# Design review: a minibinder against a DUF3726 domain-containing protein

The target was a DUF3726 domain-containing protein from Pseudomonadota.

Target sequence: MRSLSEIDTVSKRSSRAAGYSWGIAEEIGKNIRLLEIFSLPGIKNLNSFFKKKKEIRLENISIIKQDNEAGKNEYCPIIAGVNFLDQIKTLETLNEITFKKVSYPLLFLPFVSRAAEVIGKRIFLKMDDREFLLNFNNNIYSNYTKNEIIESAENIYLKVLENRDSFEEKEWNELYKLSEETFVEENESLKQGGAGAGLTDND

Starting binder: SDEAEEARRRVVIRYPEDGVSSVIIIRPDGEVSHTVHRAPPGAAERISVAELLAERAEDIAVFREVSAEMARREQ

Folding the sequences together gives this model.
Amino acid sequence: MRSLSEIDTVSKRSSRAAGYSWGIAEEIGKNIRLLEIFSLPGIKNLNSFFKKKKEIRLENISIIKQDNEAGKNEYCPIIAGVNFLDQIKTLETLNEITFKKVSYPLLFLPFVSRAAEVIGKRIFLKMDDREFLLNFNNNIYSNYTKNEIIESAENIYLKVLENRDSFEEKEWNELYKLSEETFVEENESLKQGGAGAGLTDND
Amino acid sequence: SDEAEEARRRVVIRYPEDGVSSVIIIRPDGEVSHTVHRAPPGAAERISVAELLAERAEDIAVFREVSAEMARREQ
């Protein structure tokens, strides 16, 4: 059994050799480690993807919209994932997002899991018939149990799920008002010129 | 077939902790066919399947509801 550290390192270094920047390669290493922790076939799919990448052209999506359809070629799952994660705070207001024609979609999944953590909301991810609920990178719920290579998904569907507040607006406003009364400047703020901010005699 | 129906209705829970992973299959009738072993690094801890399902009840319910909605849309 290979260690999770070896999985990360080998995936990162092979991604660099496949032509990705060190920054993206580092992200791929983290993602394959995460897939293997989830008992999903990250190494198998990454290896197959790199072999296939030599023979196919992929489309890179930069700006993600509600409905995203690749042209002649399939979307690169890595570039789509990087941009989905970078844009998630803007994209979460769309509620539902679709991609048509994504190559090796298991490689996209860890980016969606990390995006869920960024916004603090569950994301439901469907790759054709394979369904996943992604929740703050702590666990994964799925109807998918197979150990296989998934070369493409015709349809990817994402739904950002809203949390339900346990409190009323009045309760929130009362606590928020109190929080404003006790703000204290931290040490990092003081080094910007030595000024003591946040102290006032008038309160 | 029964296998295809079971695959569409089960929920698999996977944990990203220290090489310990658990697969929990929850059938349409609510029967659970898995035991969870959770251990942080350097310690061993066991919880019952009932305790784990109680901790995860909201997430499992959310998964089932959205999955059912997707199935309805495909009709």

All structures and outcomes were computed, and none was measured experimentally.

## 1. R73E

Binder Arg73, on helix 2, formed a salt bridge with target Glu96 and a hydrogen bond with Tyr157, close to Lys159. Predicted affinity fell with R73E. Glutamate found no lasting partner, and binder Val62 and Met70 lost some packing. Pairing with Glu96 probably mattered more than relieving repulsion from Lys159.

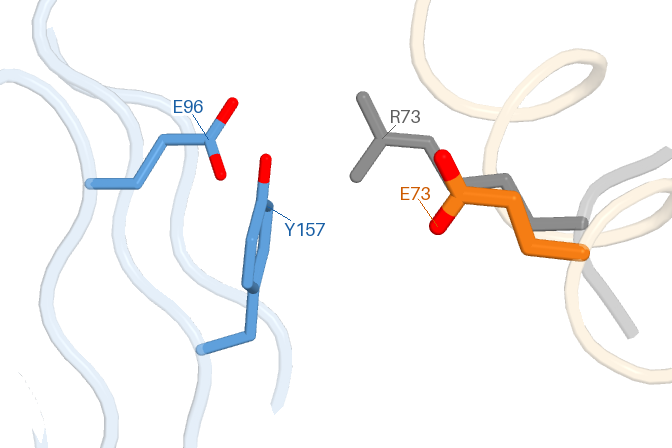
R73E, with the old side chain in gray, the new one in orange, and target Glu96 and Tyr157 in blue. Throughout, dashed lines are the polar contacts of just the one model drawn; the text goes by what most predictions agree on, which may be fewer bonds.

## 2. F63N

Binder Phe63, also on helix 2, nestled among target Phe124, Glu131, Phe132, Leu133, Tyr141 and Ser142. With F63N, the modelled interface deteriorated sharply. The binder could no longer be placed reliably, suggesting that a small polar amide could not fill this largely hydrophobic site.

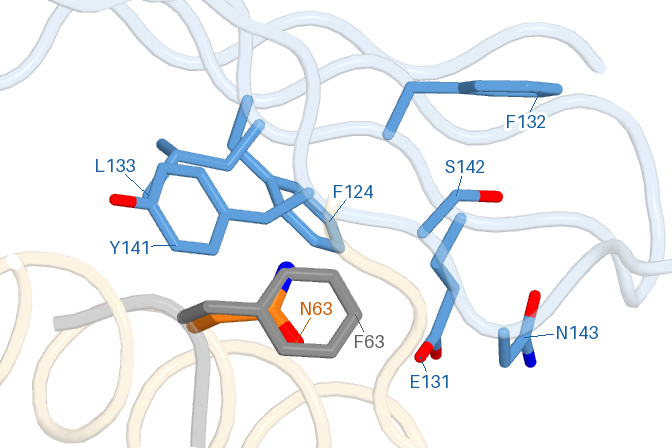
F63N among target Phe124, Leu133 and Tyr141.

## 3. R14T

On strand 1, binder Arg14 lay against target Phe38 and Ile140, hydrogen-bonded to the backbones of Phe38 and Tyr144, and paired its own backbone with Ile140. R14T raised predicted affinity, and this mutant became the baseline. Threonine rested on target Ile37, while binder His37 gained contact with target Ser39. A compact, strand-favoring residue may have let the sheet settle differently, though the contacts alone did not explain the gain.

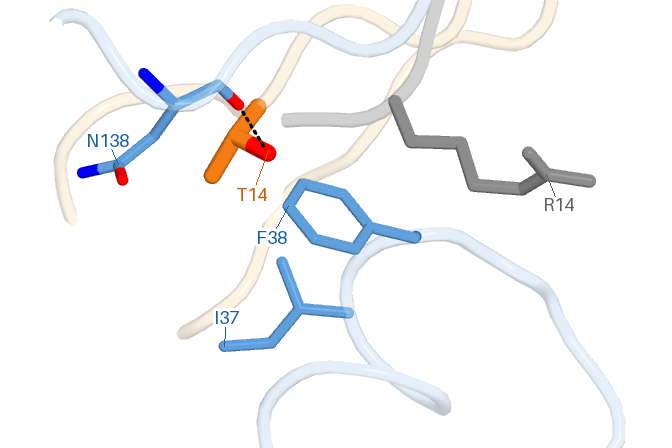
R14T near target Ile37, Phe38 and Asn138, with the old binder overlaid on the new pose.

## 4. D59N

Binder Asp59, on helix 2, formed a salt bridge with target Arg122 and hydrogen bonds with Asn135 and Tyr141. Predicted affinity fell steeply with D59N, and no dependable binding pose emerged. Since asparagine is nearly the same size, the likely cause was losing the carboxylate's charge and hydrogen-bonding pattern.

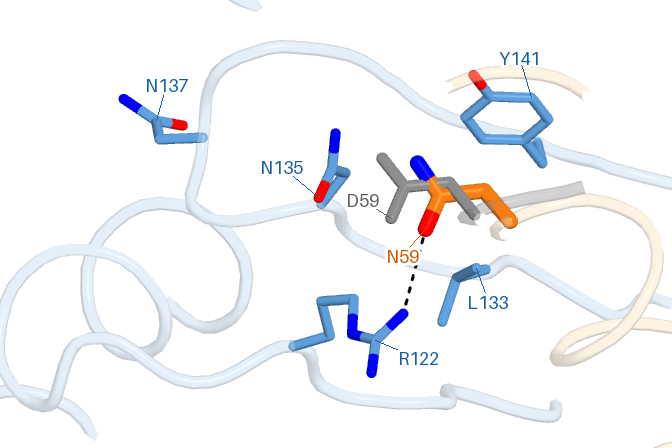
D59N beside target Arg122, Asn135 and Tyr141.

## 5. S67Y

S67Y replaced a helix 2 serine that hydrogen-bonded to target Glu131. The modelled interface deteriorated greatly. Tyrosine leaned against Glu131 without that bond, and its ring was probably too bulky here.

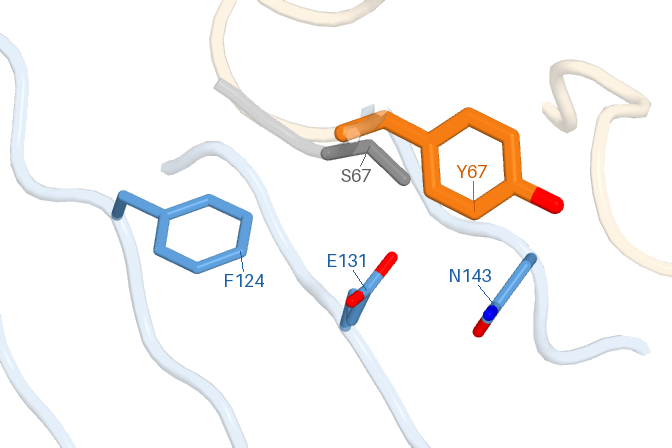
S67Y with target Phe124, Glu131 and Asn143.

## 6. H34R/T35S/M70Q

Binder His34 and Thr35, on strand 3, had no stable target partners, while Met70 on helix 2 touched target Phe124 and Tyr157. Predicted affinity decreased with H34R/T35S/M70Q. The strand positions stayed unengaged, and Gln70 kept the packing and added a hydrogen bond to Tyr157. These aromatic residues may prefer a nonpolar neighbor, but no substitution was isolated.

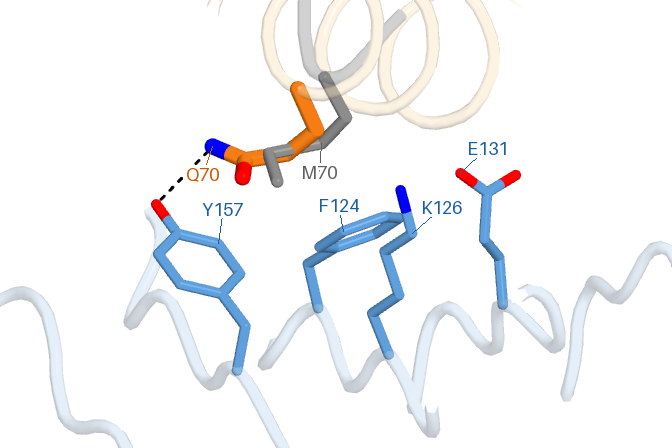
M70Q near target Phe124 and Tyr157.

## 7. T14S

T14S removed a methyl group from binder Thr14, which touched target Ile37. Predicted affinity fell. Serine engaged target Phe38 instead, as arginine had, and binder Ser21 lost its hydrogen bond to target Ser39. Threonine's shape may have held the sheet in a better position.

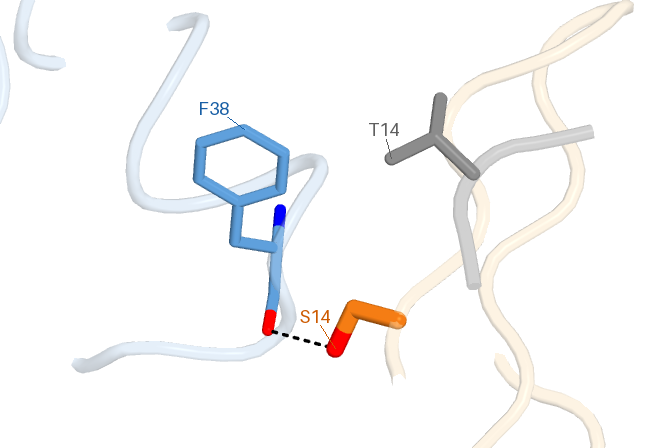
T14S beside target Phe38, with the old binder overlaid on the new pose.

## 8. I13Y/T14V/F63Y

Binder Ile13 grazed target Asn139, Thr14 touched target Ile37, and Phe63 filled the site around target Leu133. Under I13Y/T14V/F63Y, the modelled interface deteriorated. Tyr13 remained peripheral, Val14 moved onto target Phe38, and binder Ser21 lost its bond to target Ser39. Tyr63 hydrogen-bonded to target Glu131 and the Asn143 backbone but lost Phe132. The cost could have arisen in either the sheet or the helix.

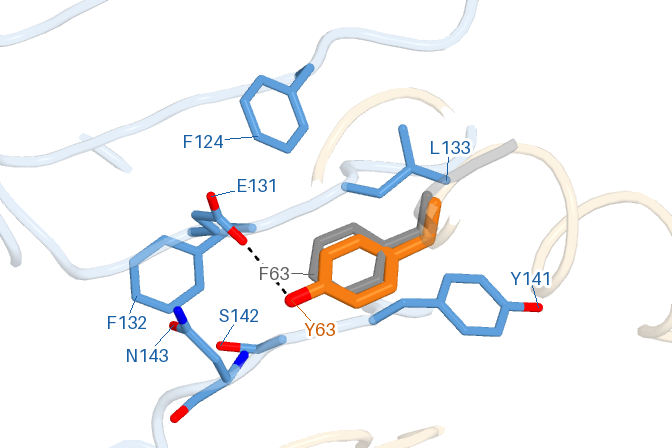
F63Y among target Glu131, Phe132 and Asn143.

## 9. R56D

Binder Arg56, on helix 2, hydrogen-bonded to target Asn139 and lay against Tyr141. R56D lowered predicted affinity. Aspartate kept the bond but was apparently too short to cover Tyr141. The binder shifted, bringing strand 1 against target Met1 and Leu4 while losing contacts with target Ile37 and Ser39.

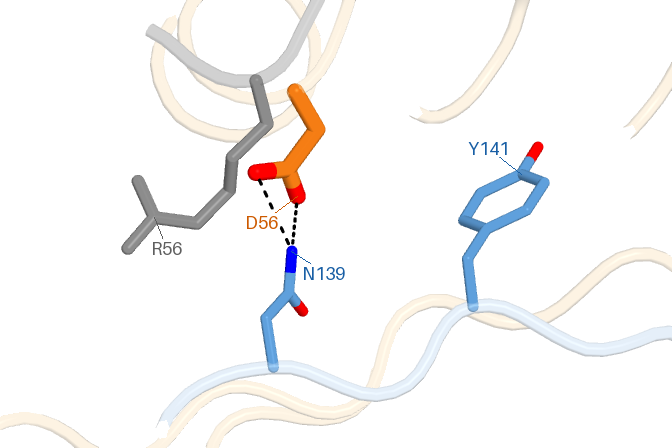
R56D with target Asn139 and Tyr141.

## 10. R10E/R73K/E74R

On strand 1, binder Arg10 bonded to the backbones of target Ser39, Ser142 and Tyr144. Binder Arg73 and Glu74 formed salt bridges with target Glu96 and Lys126, respectively. R10E/R73K/E74R brought a large decrease in predicted affinity. The pose moved and Glu10 disengaged. Lys73 retained its bridge, while Arg74 paired with target Asp129 but faced the positive Lys126. Both that repulsion and the loss of Arg10's bonds plausibly contributed.

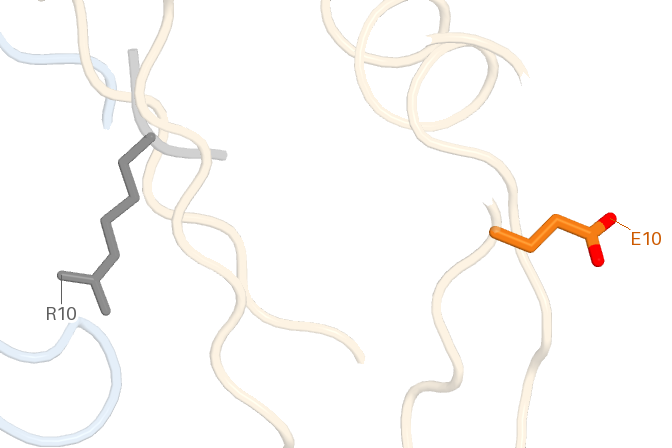
R10E, with the old binder overlaid on the new pose and no target residue near enough to draw.

## 11. I60T

Binder Ile60, on helix 2, sat against target Tyr141. Predicted affinity dropped sharply with I60T. The smaller, more polar threonine scarcely reached the ring, suggesting that hydrophobic cover of Tyr141 was important.

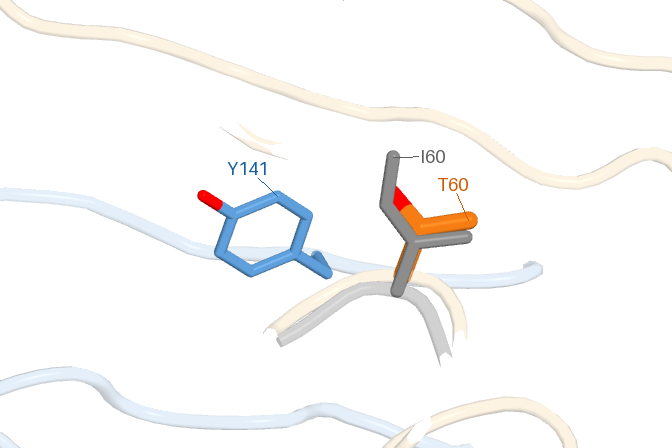
I60T beside target Tyr141.

## 12. R38K

On strand 3, binder Arg38 touched target Met1 and Leu4 and hydrogen-bonded to the Arg2 backbone. The modelled interface deteriorated with R38K. Lysine only brushed Leu4, and binder Ser21 and His37 lost contact with target Ser39. Positive charge alone apparently could not replace arginine's reach and broad guanidinium group.

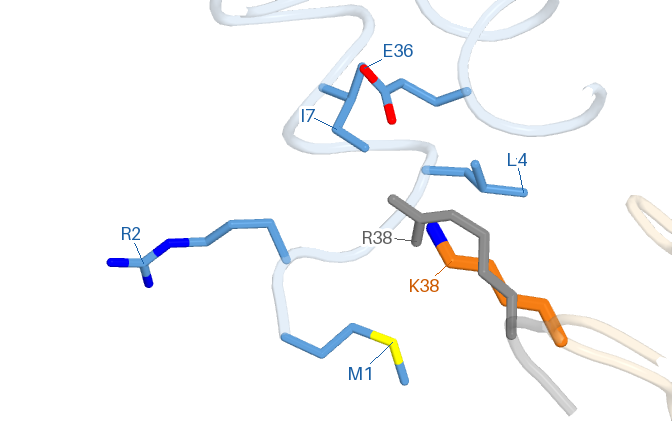
R38K near target Met1, Arg2 and Leu4.

## 13. S22T/E31V/H34R

Binder Ser22 on strand 2, and Glu31 and His34 on strand 3, had no persistent target contacts. Predicted affinity rose with S22T/E31V/H34R, and all were carried forward.

The binder repositioned. Thr22 bonded to the target's Ile37 backbone and touched Phe38, Val31 grazed target Ser142, and binder Tyr15 reached target Met1, Leu4 and Glu36. Arg34 took on much of the original Arg14's role, hydrogen-bonding to the backbones of target Phe38, Ile140 and Tyr144, and also engaged Leu40 and Ser142. Because H34R made no steady contact in mutant 6, its role probably depended on the accompanying substitutions.

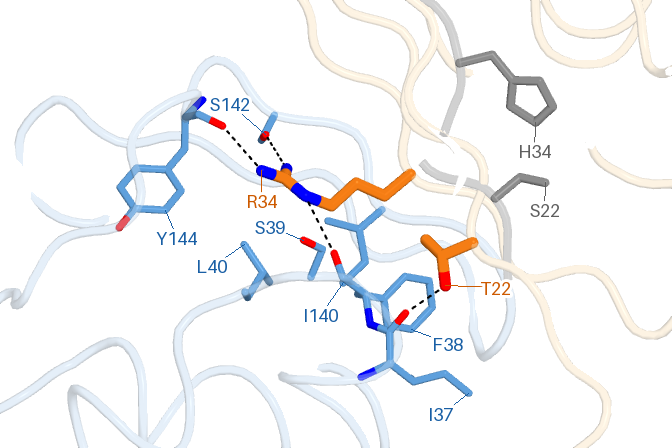
H34R and S22T near target Ile37, Phe38, Ile140 and Tyr144, with the old binder overlaid on the new pose.

## 14. F63E

Binder Phe63 still occupied the site lined by target Phe124, Glu131, Leu133 and Tyr141. F63E caused a steep fall in predicted affinity and left the binder's placement uncertain. As with asparagine, losing the ring was probably costly, and a negative charge near Glu131 may have added to the penalty.

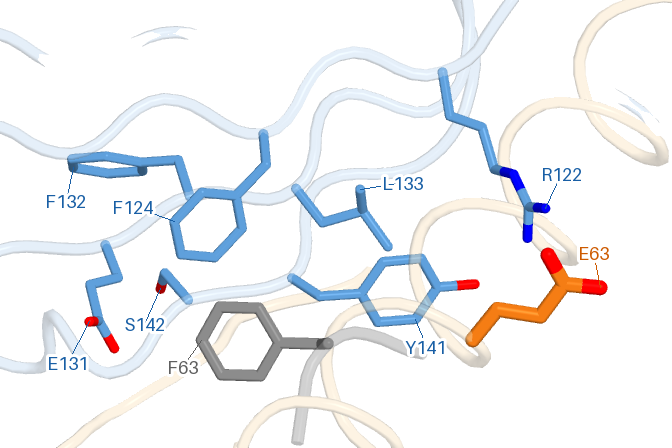
F63E overlaid on the earlier pose, among target Phe124, Glu131, Leu133 and Tyr141.

## 15. S33V

Binder Ser33, on strand 3, touched target Tyr141. The modelled interface improved with S33V, which joined the baseline. Valine met the same ring, although binder Thr35 lost a hydrogen bond to target Asn139. Better nonpolar packing and valine's preference for strands were plausible reasons.

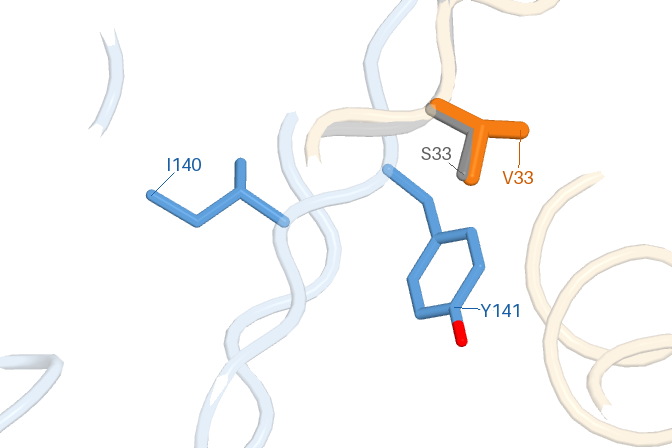
S33V beside target Ile140 and Tyr141.

## 16. T35S

Binder Thr35 made only glancing contact with target Asn138 and Asn139. T35S left predicted affinity essentially unchanged and was not kept. Serine skimmed the same residues, so the methyl group seemed to contribute little.

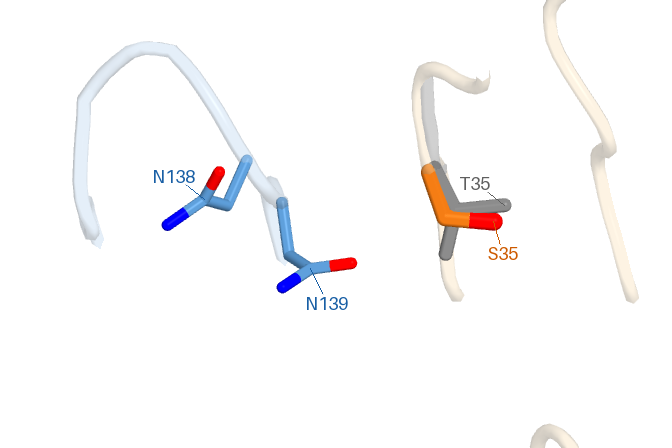
T35S with target Asn138 and Asn139.

## 17. V33Y/R34I/I60Y

Binder Val33 and Ile60 both touched target Tyr141, while Arg34 bonded to target Phe38, Ile140, Ser142 and Tyr144. With V33Y/R34I/I60Y, predicted affinity decreased. Both tyrosines contacted Tyr141, and Tyr33 bonded to target Asn139. Ile34 retained only the Phe38 packing and the backbone pairing with Ile140. Binder Arg56 lost its contacts, and Asp59 its bond to Tyr141. Crowding around that ring, the missing arginine bonds, or both could have been responsible.

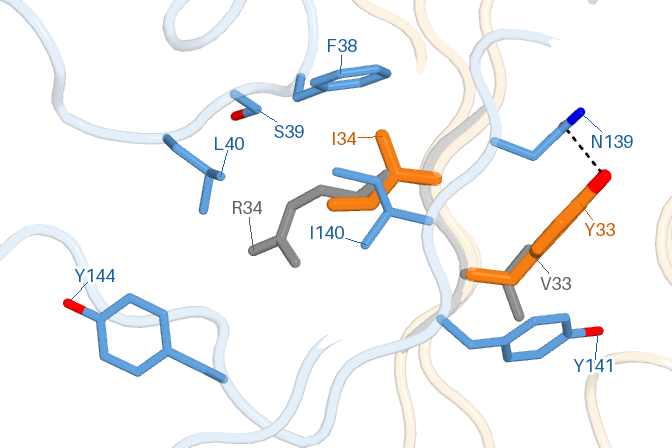
R34I and V33Y near target Phe38, Asn139, Ile140 and Tyr141.

## 18. V66I

Binder Val66, on helix 2, rested against target Phe124 and Leu161. Predicted affinity held about level with V66I, and the baseline kept valine. Isoleucine touched the same residues, suggesting room for an extra carbon but little benefit from it.

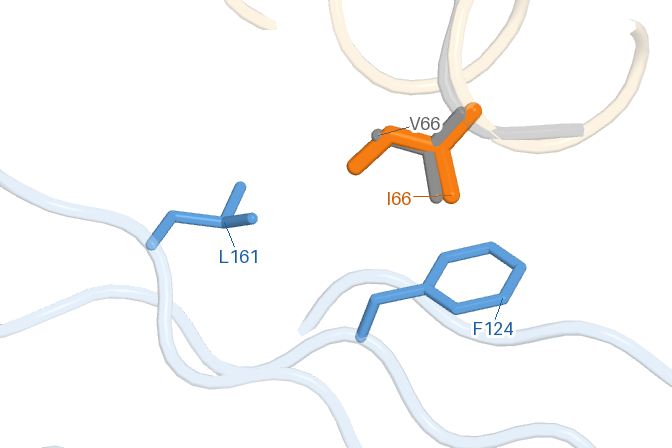
V66I beside target Phe124 and Leu161.

## The best design and what the target favored

The best design carried R14T/S22T/E31V/S33V/H34R. Its predicted affinity was far above that of the starting binder, and its interface was modelled with confidence.

Final binder: SDEAEEARRRVVITYPEDGVSTVIIIRPDGVVVRTVHRAPPGAAERISVAELLAERAEDIAVFREVSAEMARREQ

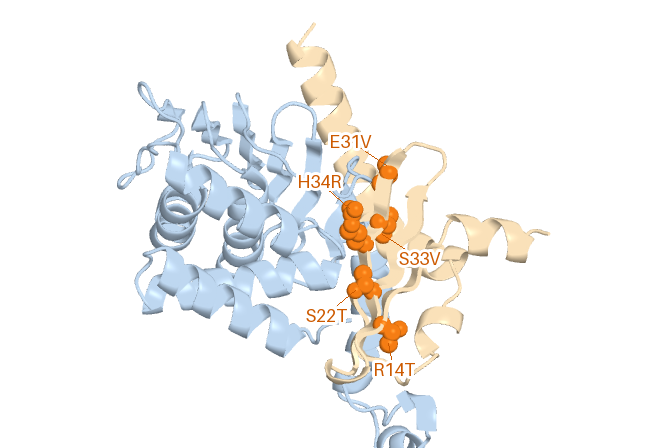
The final complex, with the target in pale blue, the binder in pale orange and the substituted side chains as orange spheres.

On the binder's helix 2, the predictions favored phenylalanine at 63, a carboxylate at 59 facing target Arg122, and isoleucine at 60 and arginine at 56 against target Tyr141. They also favored a small hydrogen-bonding residue at binder position 67 and a positive charge at 73 for target Glu96. Position 66 accepted valine or isoleucine. Support for binder Met70 and Glu74 came only from combined substitutions.

In the binder's sheet, the favored arrangement paired strand 3 with the target backbone at Asn138, Ile140 and Ser142. Binder Val33 covered target Tyr141, while Arg34 and Thr22, introduced together with Val31, engaged the region around target Phe38. Binder Thr14 and Arg38 were preferred in the earlier pose and were not retested afterward.

The predictions argued most strongly against asparagine or glutamate at binder position 63, neutralizing 59, a smaller polar residue at 60, and bulk at 67. Charge reversals at contacting positions were also disfavored.